Side-chain swaps in a nanobody against the Prp protease

The target is the ribosomal processing cysteine protease Prp from Bacillota: MTKVRFFLSAQGIHGFEIKDHSGYADHGQDIVCAAISALGQTAVIGLTEVLGMDCSVDIRDAYLACYLPKEMAPAVWEHSQTLLQTLYRGLTAIQAEYPDYLRIREVEQR

The starting nanobody, numbered sequentially along its chain, is: QVQLQESGGGLVQAGGSLRLSCAASGNISNIYRIGWYRQAPGKEREFVAAINSGGGTSYADSVKGRFTISRDNAKNTVYLQMNSLKPEDTAVYYCASPLNGYWGQGTQVTVSS

The predicted pose of the binder on its target:
Amino acid sequence: MTKVRFFLSAQGIHGFEIKDHSGYADHGQDIVCAAISALGQTAVIGLTEVLGMDCSVDIRDAYLACYLPKEMAPAVWEHSQTLLQTLYRGLTAIQAEYPDYLRIREVEQR
Amino acid sequence: QVQLQESGGGLVQAGGSLRLSCAASGNISNIYRIGWYRQAPGKEREFVAAINSGGGTSYADSVKGRFTISRDNAKNTVYLQMNSLKPEDTAVYYCASPLNGYWGQGTQVTVSS
């Protein structure tokens, strides 16, 4: 089961973590893992390359984490929030179709 | 889209109680987690409490034991029971689902000494 955490404060979304294989099928045949990985990596590209944010990114086998920098322009922050909310909704749509293979949690950090 | 509307704010003396309501214009059973946030004048917005669809709750340390969050999916409503109110609880209180981008307009709570 893939486990997703979104890290929140009262100011908004500060990052996410995607870990573990879904267990839907064998490696290379797992459409659930492929869909989750595509969404997660696309979000990292949006944050780091499109928005130019200096995120803390950790990519390993069955592990992807991305944390926003502490300071940025207010407009860049707002765009990052739209992107991260989009990631959340895309992952929620996958969870609805494959409820035994993906779990999404919210972690309040303050 | 879901719209959130807070109600139940007002003026209360220290040690008093209020119950806030958060009514949703859509079905909240599809919203995993809804929370209350507050902002006092000149301060950053802060987390107060949250409840998930499974009934799990979390609270800020400053409100633990005094505030209780609850959820009624049949009524599309989330509640915040605020007991033993203090002047430092004075703020605008917002109902929100931040990961979905849903925020209410806020309700004023004023606690007089």

All structures and effects here come from a predictive model, not from measurement, and real binding may differ.

Trial 1. The starting design is the first reference for comparison. Its CDR3 residue Asn100 rests against Tyr88 on a target helix and makes a backbone hydrogen bond with the target's Arg89. What does Asn100→Glu do? Result: Predicted affinity falls. Glu100 keeps both contacts and adds a hydrogen bond to Tyr88, but the binder's Pro98 loses its backbone bond to the target's Gln85, and the binder's Tyr102 no longer lies against Arg89. The new bond seems not to repay the disturbance to the loop.

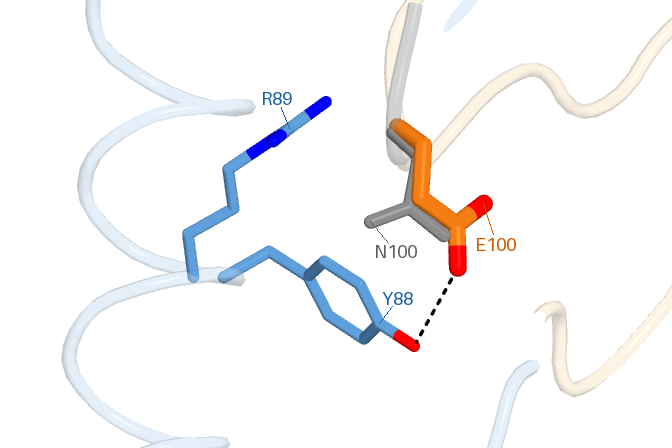
Asn100→Glu beside the target's Tyr88 and Arg89, with the old side chain gray, the new one orange and target residues blue. The close-ups each come from a single predicted structure, whose polar contacts are dashed; some don't hold up in repeat predictions, and the text doesn't count them.

Trial 2. Gly101, next in CDR3, only grazes Gln85 on the target helix. How does Gly101→Asp fare? Result: Computed binding goes down. Asp101 presses against Gln85, while the binder's Tyr102 loses its close fit with the target's Arg89. A side chain here may displace the neighboring part of the loop.

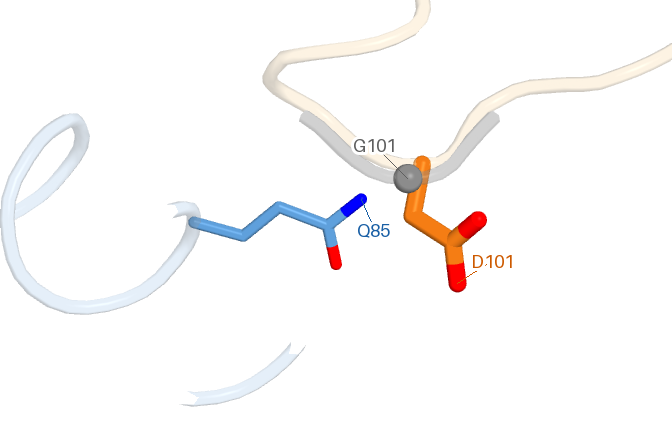
Gly101→Asp with the target's Gln85.

Trial 3. What if the binder's Asn100, which touches the target's Tyr88 and Arg89, undergoes Asn100→Lys? Result: The swap is predicted to destabilize the complex severely. The model finds no reliable binding arrangement. A long, positive side chain near Arg89 is a plausible cause.

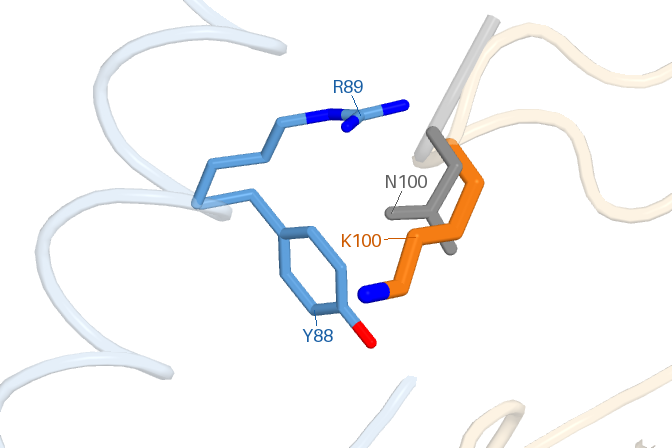
Asn100→Lys with the target's Tyr88 and Arg89.

Trial 4. Arg33 in CDR1 lies against Glu106 on a target strand and forms a salt bridge with it. What follows from Arg33→Ser? Result: The nanobody is less likely to bind, by the model. Ser33 hardly reaches Glu106, and the backbone bond from the binder's Pro98 to the target's Gln85 disappears. Serine probably lacks the length and charge to engage this acidic strand.

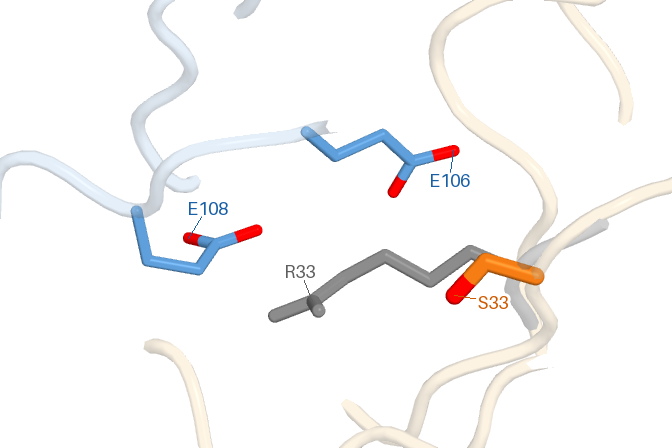
Arg33→Ser with the target's Glu106 and Glu108.

Trial 5. How does Arg33→Phe compare, again replacing the binder's partner for the target's Glu106? Result: Predicted affinity falls sharply. No dependable placement of the nanobody emerges. A rigid, nonpolar ring is probably a poor neighbor for the target's glutamates, offering bulk without a complementary charge.

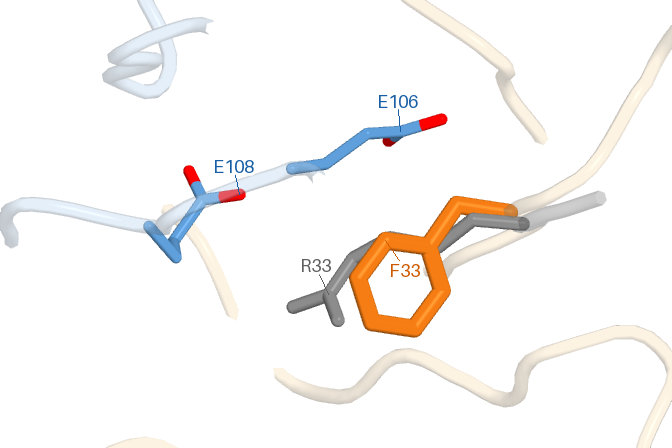
Arg33→Phe, overlaid on the reference pose, with the target's Glu106 and Glu108.

Trial 6. Leu99 in CDR3 nestles among the target's Phe6, Leu8, Ile13, Tyr88 and Glu106, a mostly hydrophobic pocket between strands and helix. What is the effect of Leu99→Tyr? Result: Computed binding goes down steeply. The model cannot settle on a complex, suggesting that the pocket is too tight for tyrosine.

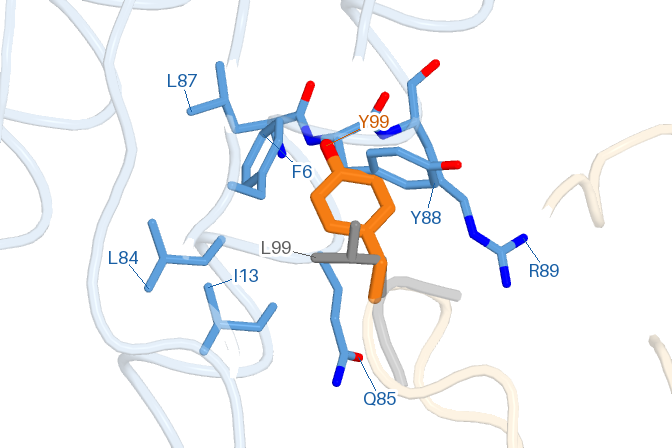
Leu99→Tyr, overlaid on the reference pose, with target residues including Phe6, Ile13 and Tyr88.

Trial 7. Tyr32 in CDR1 brushes the target's Tyr88, Ile104, Arg105 and Glu106, while the binder's Leu99 occupies the pocket. What happens with Tyr32→Phe + Leu99→Phe? Result: The pair is predicted to destabilize the complex greatly. The binding arrangement becomes uncertain. Crowding at position 99 would fit the previous trial, but these two swaps cannot be judged separately.

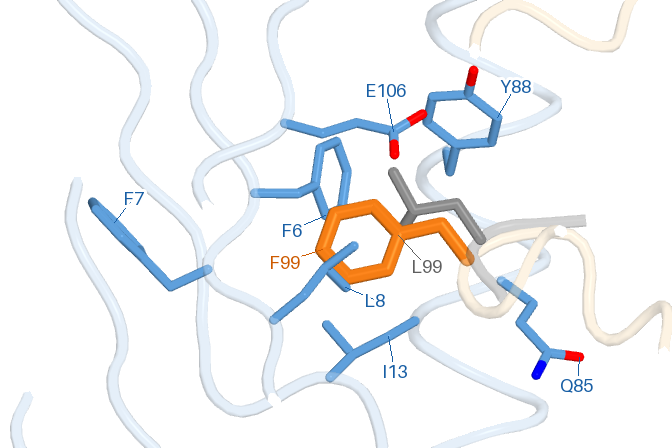
Leu99→Phe, overlaid on the reference pose, with target residues including Phe6, Leu8, Ile13 and Tyr88.

Trial 8. What does Tyr32→Asn do at that lightly touching CDR1 position beside the target's Tyr88 and Ile104 to Glu106? Result: Predicted affinity rises, and this design becomes the reference. Asn32 only skims Tyr88, Ile104 and Glu106, and the binder's Arg33 loses its salt bridge to Glu106. The contacts do not explain the gain.

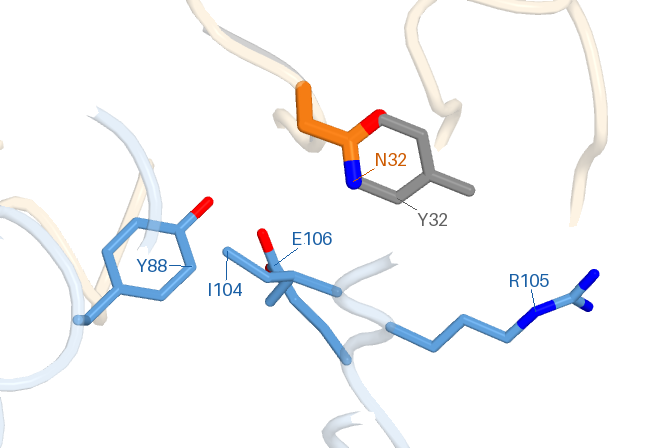
Tyr32→Asn with the target's Tyr88, Ile104, Arg105 and Glu106.

Trial 9. In CDR3, Leu99 sits in the pocket, and Tyr102 lies against the target's Arg89 and hydrogen-bonds to it. How does Leu99→Phe + Tyr102→Pro fare? Result: By the model, this nanobody is far less likely to bind. It has no well-defined position on the target. Phenylalanine may crowd the pocket, while proline removes a ring that covered Arg89 and constrains the backbone; either could be responsible.

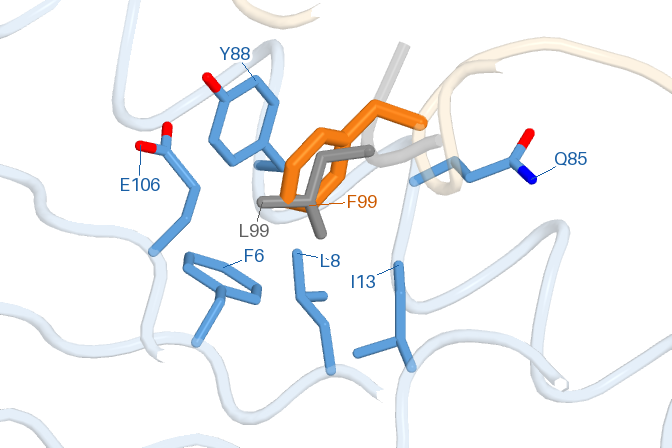
Leu99→Phe with target residues including Phe6, Leu8, Ile13 and Tyr88.

Trial 10. The binder's Gly101 has only a faint contact with the target's Gln85. What comes of Gly101→Gln? Result: Computed binding goes down markedly. Gln101 lies against Gln85 and hydrogen-bonds to it, and the binder's Asn32 gains a bond to the target's Tyr88, but the binder's Tyr102 loses its bond to the target's Arg89. The loop may need glycine's small size or backbone freedom more than it needs extra bonds.

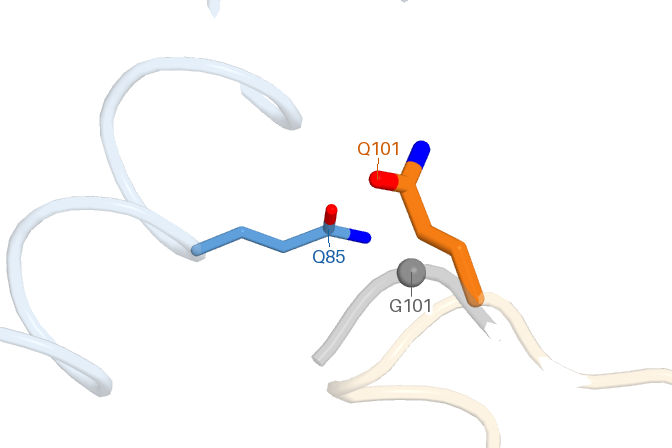
Gly101→Gln with the target's Gln85.

Trial 11. The binder's Asn100 meets the target at Tyr88 and, through a backbone bond, at Arg89. What does Asn100→Gly change? Result: The swap is predicted to destabilize the complex. The backbone bond survives, but the contact with Tyr88 is gone. Since glutamate and lysine also do worse, a compact, neutral side chain appears to suit this spot.

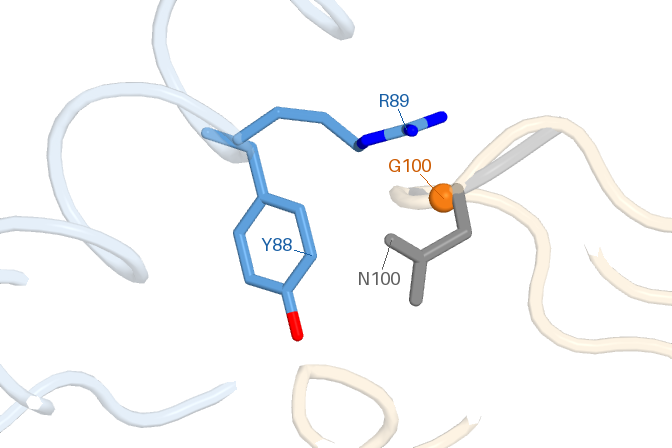
Asn100→Gly with the target's Tyr88 and Arg89.

Trial 12. The binder's Leu99 contacts the target's Phe6, Leu8, Ile13, Tyr88 and Glu106. What is the effect of Leu99→Ala? Result: Computed binding goes up, making this the new reference. Ala99 keeps Leu8, Tyr88 and Glu106 but gives up Phe6 and Ile13. In CDR1, Asn30 now meets the target's Thr92 and Asn32 hydrogen-bonds to Tyr88. A smaller residue may let the nanobody seat itself more comfortably.

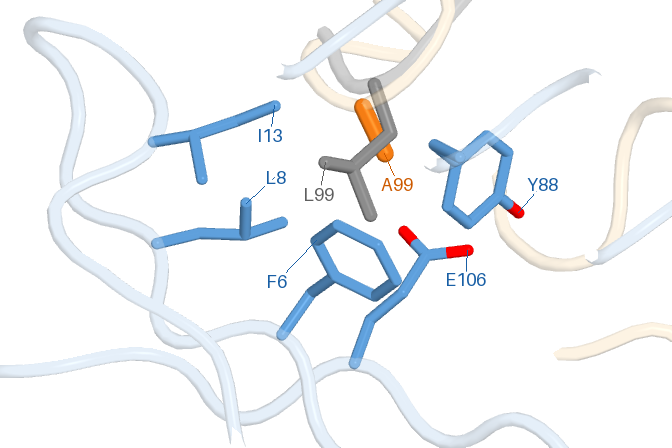
Leu99→Ala with the target's Phe6, Leu8, Ile13, Tyr88 and Glu106.

Trial 13. With the binder's Gly101 still just brushing the target's Gln85, what does Gly101→Thr do? Result: Predicted affinity falls a long way. Thr101 rests against Gln85, and no other contact changes to account for the drop. Threonine's branched side chain may restrict a backbone shape that glycine adopts easily.

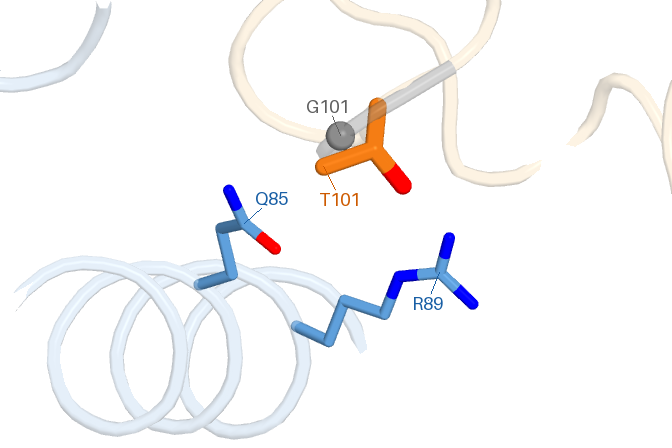
Gly101→Thr with the target's Gln85 and Arg89.

Trial 14. And what of Gly101→Tyr, at the same loop position skimming the target's Gln85? Result: The model makes binding much less likely. Tyr101 also leans on Gln85. Charged, polar, branched and aromatic replacements all add this contact and all do worse, which points to a need for glycine itself.

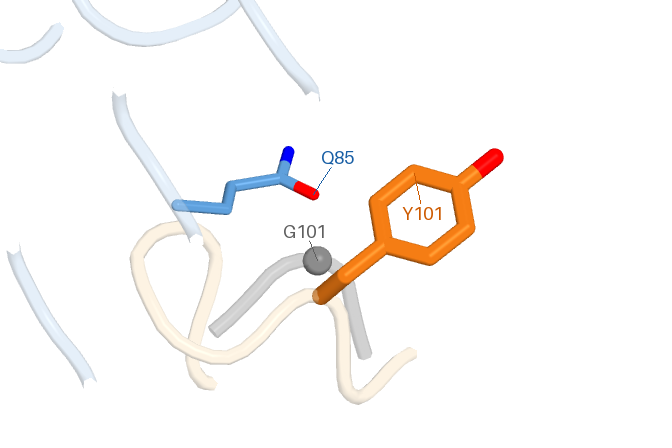
Gly101→Tyr with the target's Gln85.

Trial 15. In the reference's CDR3, Pro98 lightly touches the target's Ile13 and Gln85, and Ala99 contacts its Leu8, Tyr88 and Glu106. What happens with Pro98→Ile + Ala99→Phe? Result: Computed binding goes down heavily. Ile98 meets the target's Gly12 and makes a backbone bond to Gln85, while Phe99 additionally reaches Phe6 and Ile13. However, the binder's Asn30, Tyr37 and Asn100 lose their close fit with the target's Thr92, Glu108 and Tyr88, respectively. The added bulk may lever the surfaces apart, though neither swap is isolated.

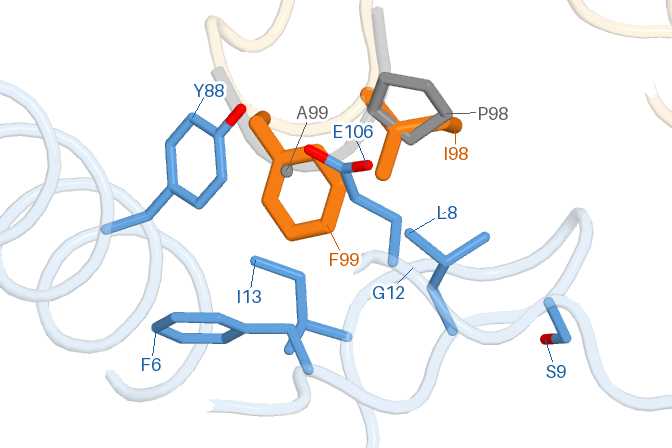
Pro98→Ile + Ala99→Phe with target residues including Leu8, Gly12, Ile13 and Tyr88.

Trial 16. The binder's Ala99 touches the target's Leu8, Tyr88 and Glu106. How does Ala99→Tyr fare on its own? Result: It is predicted to destabilize the complex strongly. The model gives no trustworthy arrangement. Every design with an aromatic ring here does far worse than its reference, consistent with limited room in the pocket.

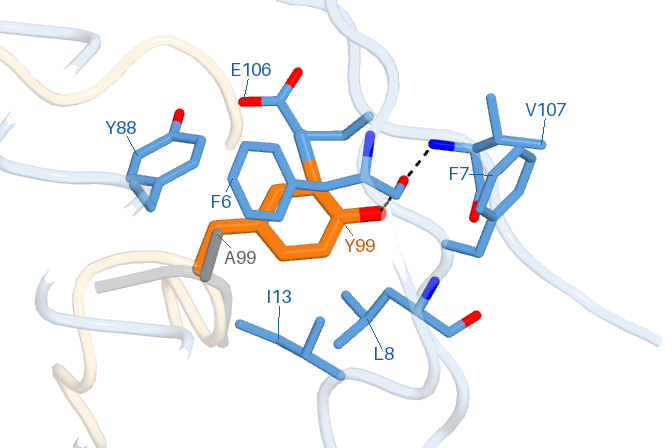
Ala99→Tyr with target residues including Phe6, Leu8, Ile13 and Tyr88.

Trial 17. Ser58 in CDR2 has no consistent contact with the target. What does Ser58→Asp do? Result: Predicted affinity rises, and the swap is carried into the reference. Asp58 forms a salt bridge with Arg110, the last residue of the target sequence. This probably adds an anchor at the edge of the interface, with no existing contact lost.

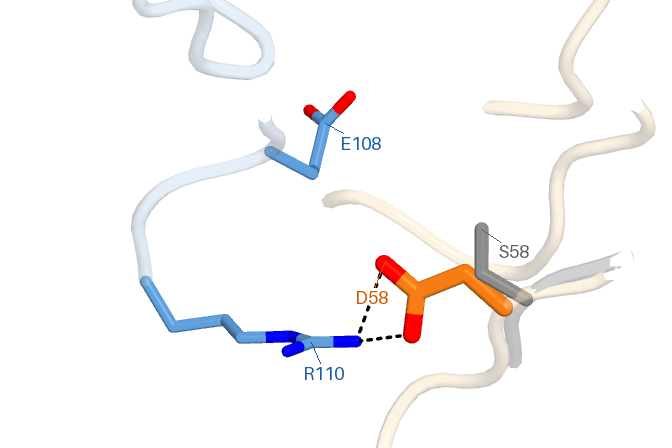
Ser58→Asp with the target's Glu108 and Arg110.

Trial 18. The binder's Pro98 grazes the target's Ile13 and Gln85, and its Tyr102 lies against and hydrogen-bonds to the target's Arg89. What follows from Pro98→Val + Tyr102→Trp? Result: The pair is predicted to stabilize the complex, and both swaps join the reference. Val98 fits against the target's Leu8 and Gly12, and Trp102 covers Arg89 without the hydrogen bond. The binder's Asn32 trades its bond to the target's Tyr88 for one to Glu106, and the binder's Asn30 leaves the target's Thr92. Better nonpolar contact or a broader ring over arginine could help, but the credit cannot be divided.

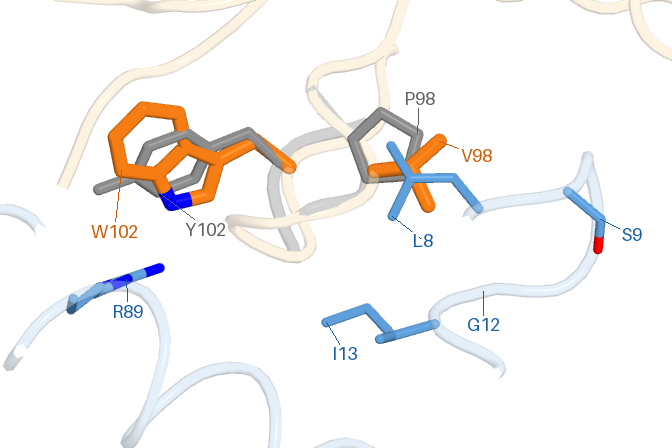
Pro98→Val + Tyr102→Trp with target residues including Leu8, Gly12 and Arg89.

Trial 19. The binder's Asn32 now hydrogen-bonds to the backbone of the target's Ile104 and to Glu106, which it also lies against. What is the effect of Asn32→Arg? Result: Computed binding stays about the same, so the reference keeps Asn32. Arg32 instead hydrogen-bonds to the target's Tyr88, Thr92 and Gln95 and rests against Thr92 and Ile104. One set of polar contacts apparently substitutes for the other.

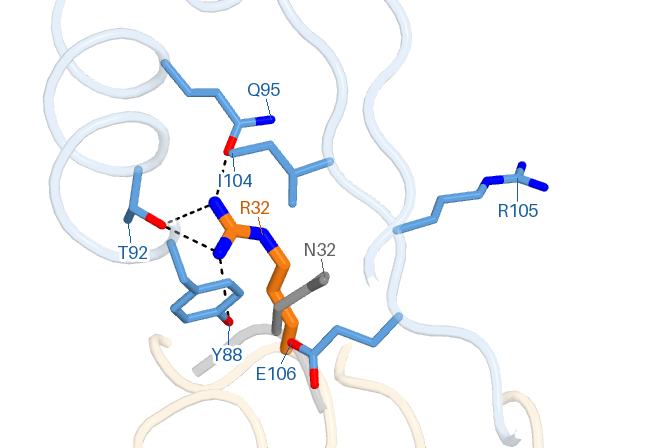
Asn32→Arg with target residues including Tyr88, Thr92, Gln95, Ile104 and Glu106.

The best design overall is that of trial 18, carrying Tyr32→Asn + Ser58→Asp + Pro98→Val + Leu99→Ala + Tyr102→Trp. Its predicted affinity is far above that of the start, and the model is confident in its interface.

Its sequence is: QVQLQESGGGLVQAGGSLRLSCAASGNISNINRIGWYRQAPGKEREFVAAINSGGGTDYADSVKGRFTISRDNAKNTVYLQMNSLKPEDTAVYYCASVANGWWGQGTQVTVSS

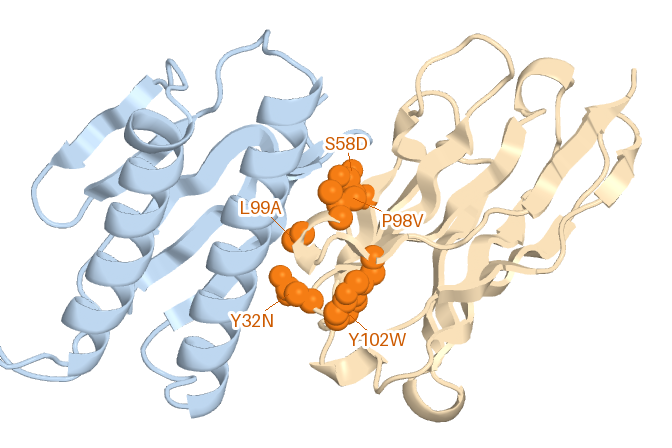
The whole final complex, with the target pale blue, the binder pale orange and the side chains that differ from the start as orange spheres.

Against this target, the predictions favor a compact CDR3 lying between the strands and the helix. Binder position 99 does best with a small alanine beside the target's Leu8 and Tyr88. Position 100 prefers asparagine, against the target's Tyr88 and Arg89, and position 101 prefers glycine. Valine at 98, by the target's Leu8 and Gly12, and tryptophan at 102, over its Arg89, are favored as a pair.

Along the target's acidic strand, the predictions favor a polar binder residue at 32, either asparagine or arginine, and arginine at 33, which in the final design touches the target's Glu106 and forms a salt bridge with Glu108. Aspartate at binder position 58 complements the target's Arg110, which also makes a backbone bond with the binder's Tyr59. The framework residues Tyr37, Arg45, Phe47 and Trp103 between them hold the target's Ala10, Gln11 and Glu108, though no trial varies them.

The predictions disfavor aromatic rings at binder position 99, a charged residue or glycine at 100, every side chain tried at 101, and serine or phenylalanine in place of Arg33. They also warn against judging a swap by its new contacts alone, since these often come at the expense of contacts elsewhere.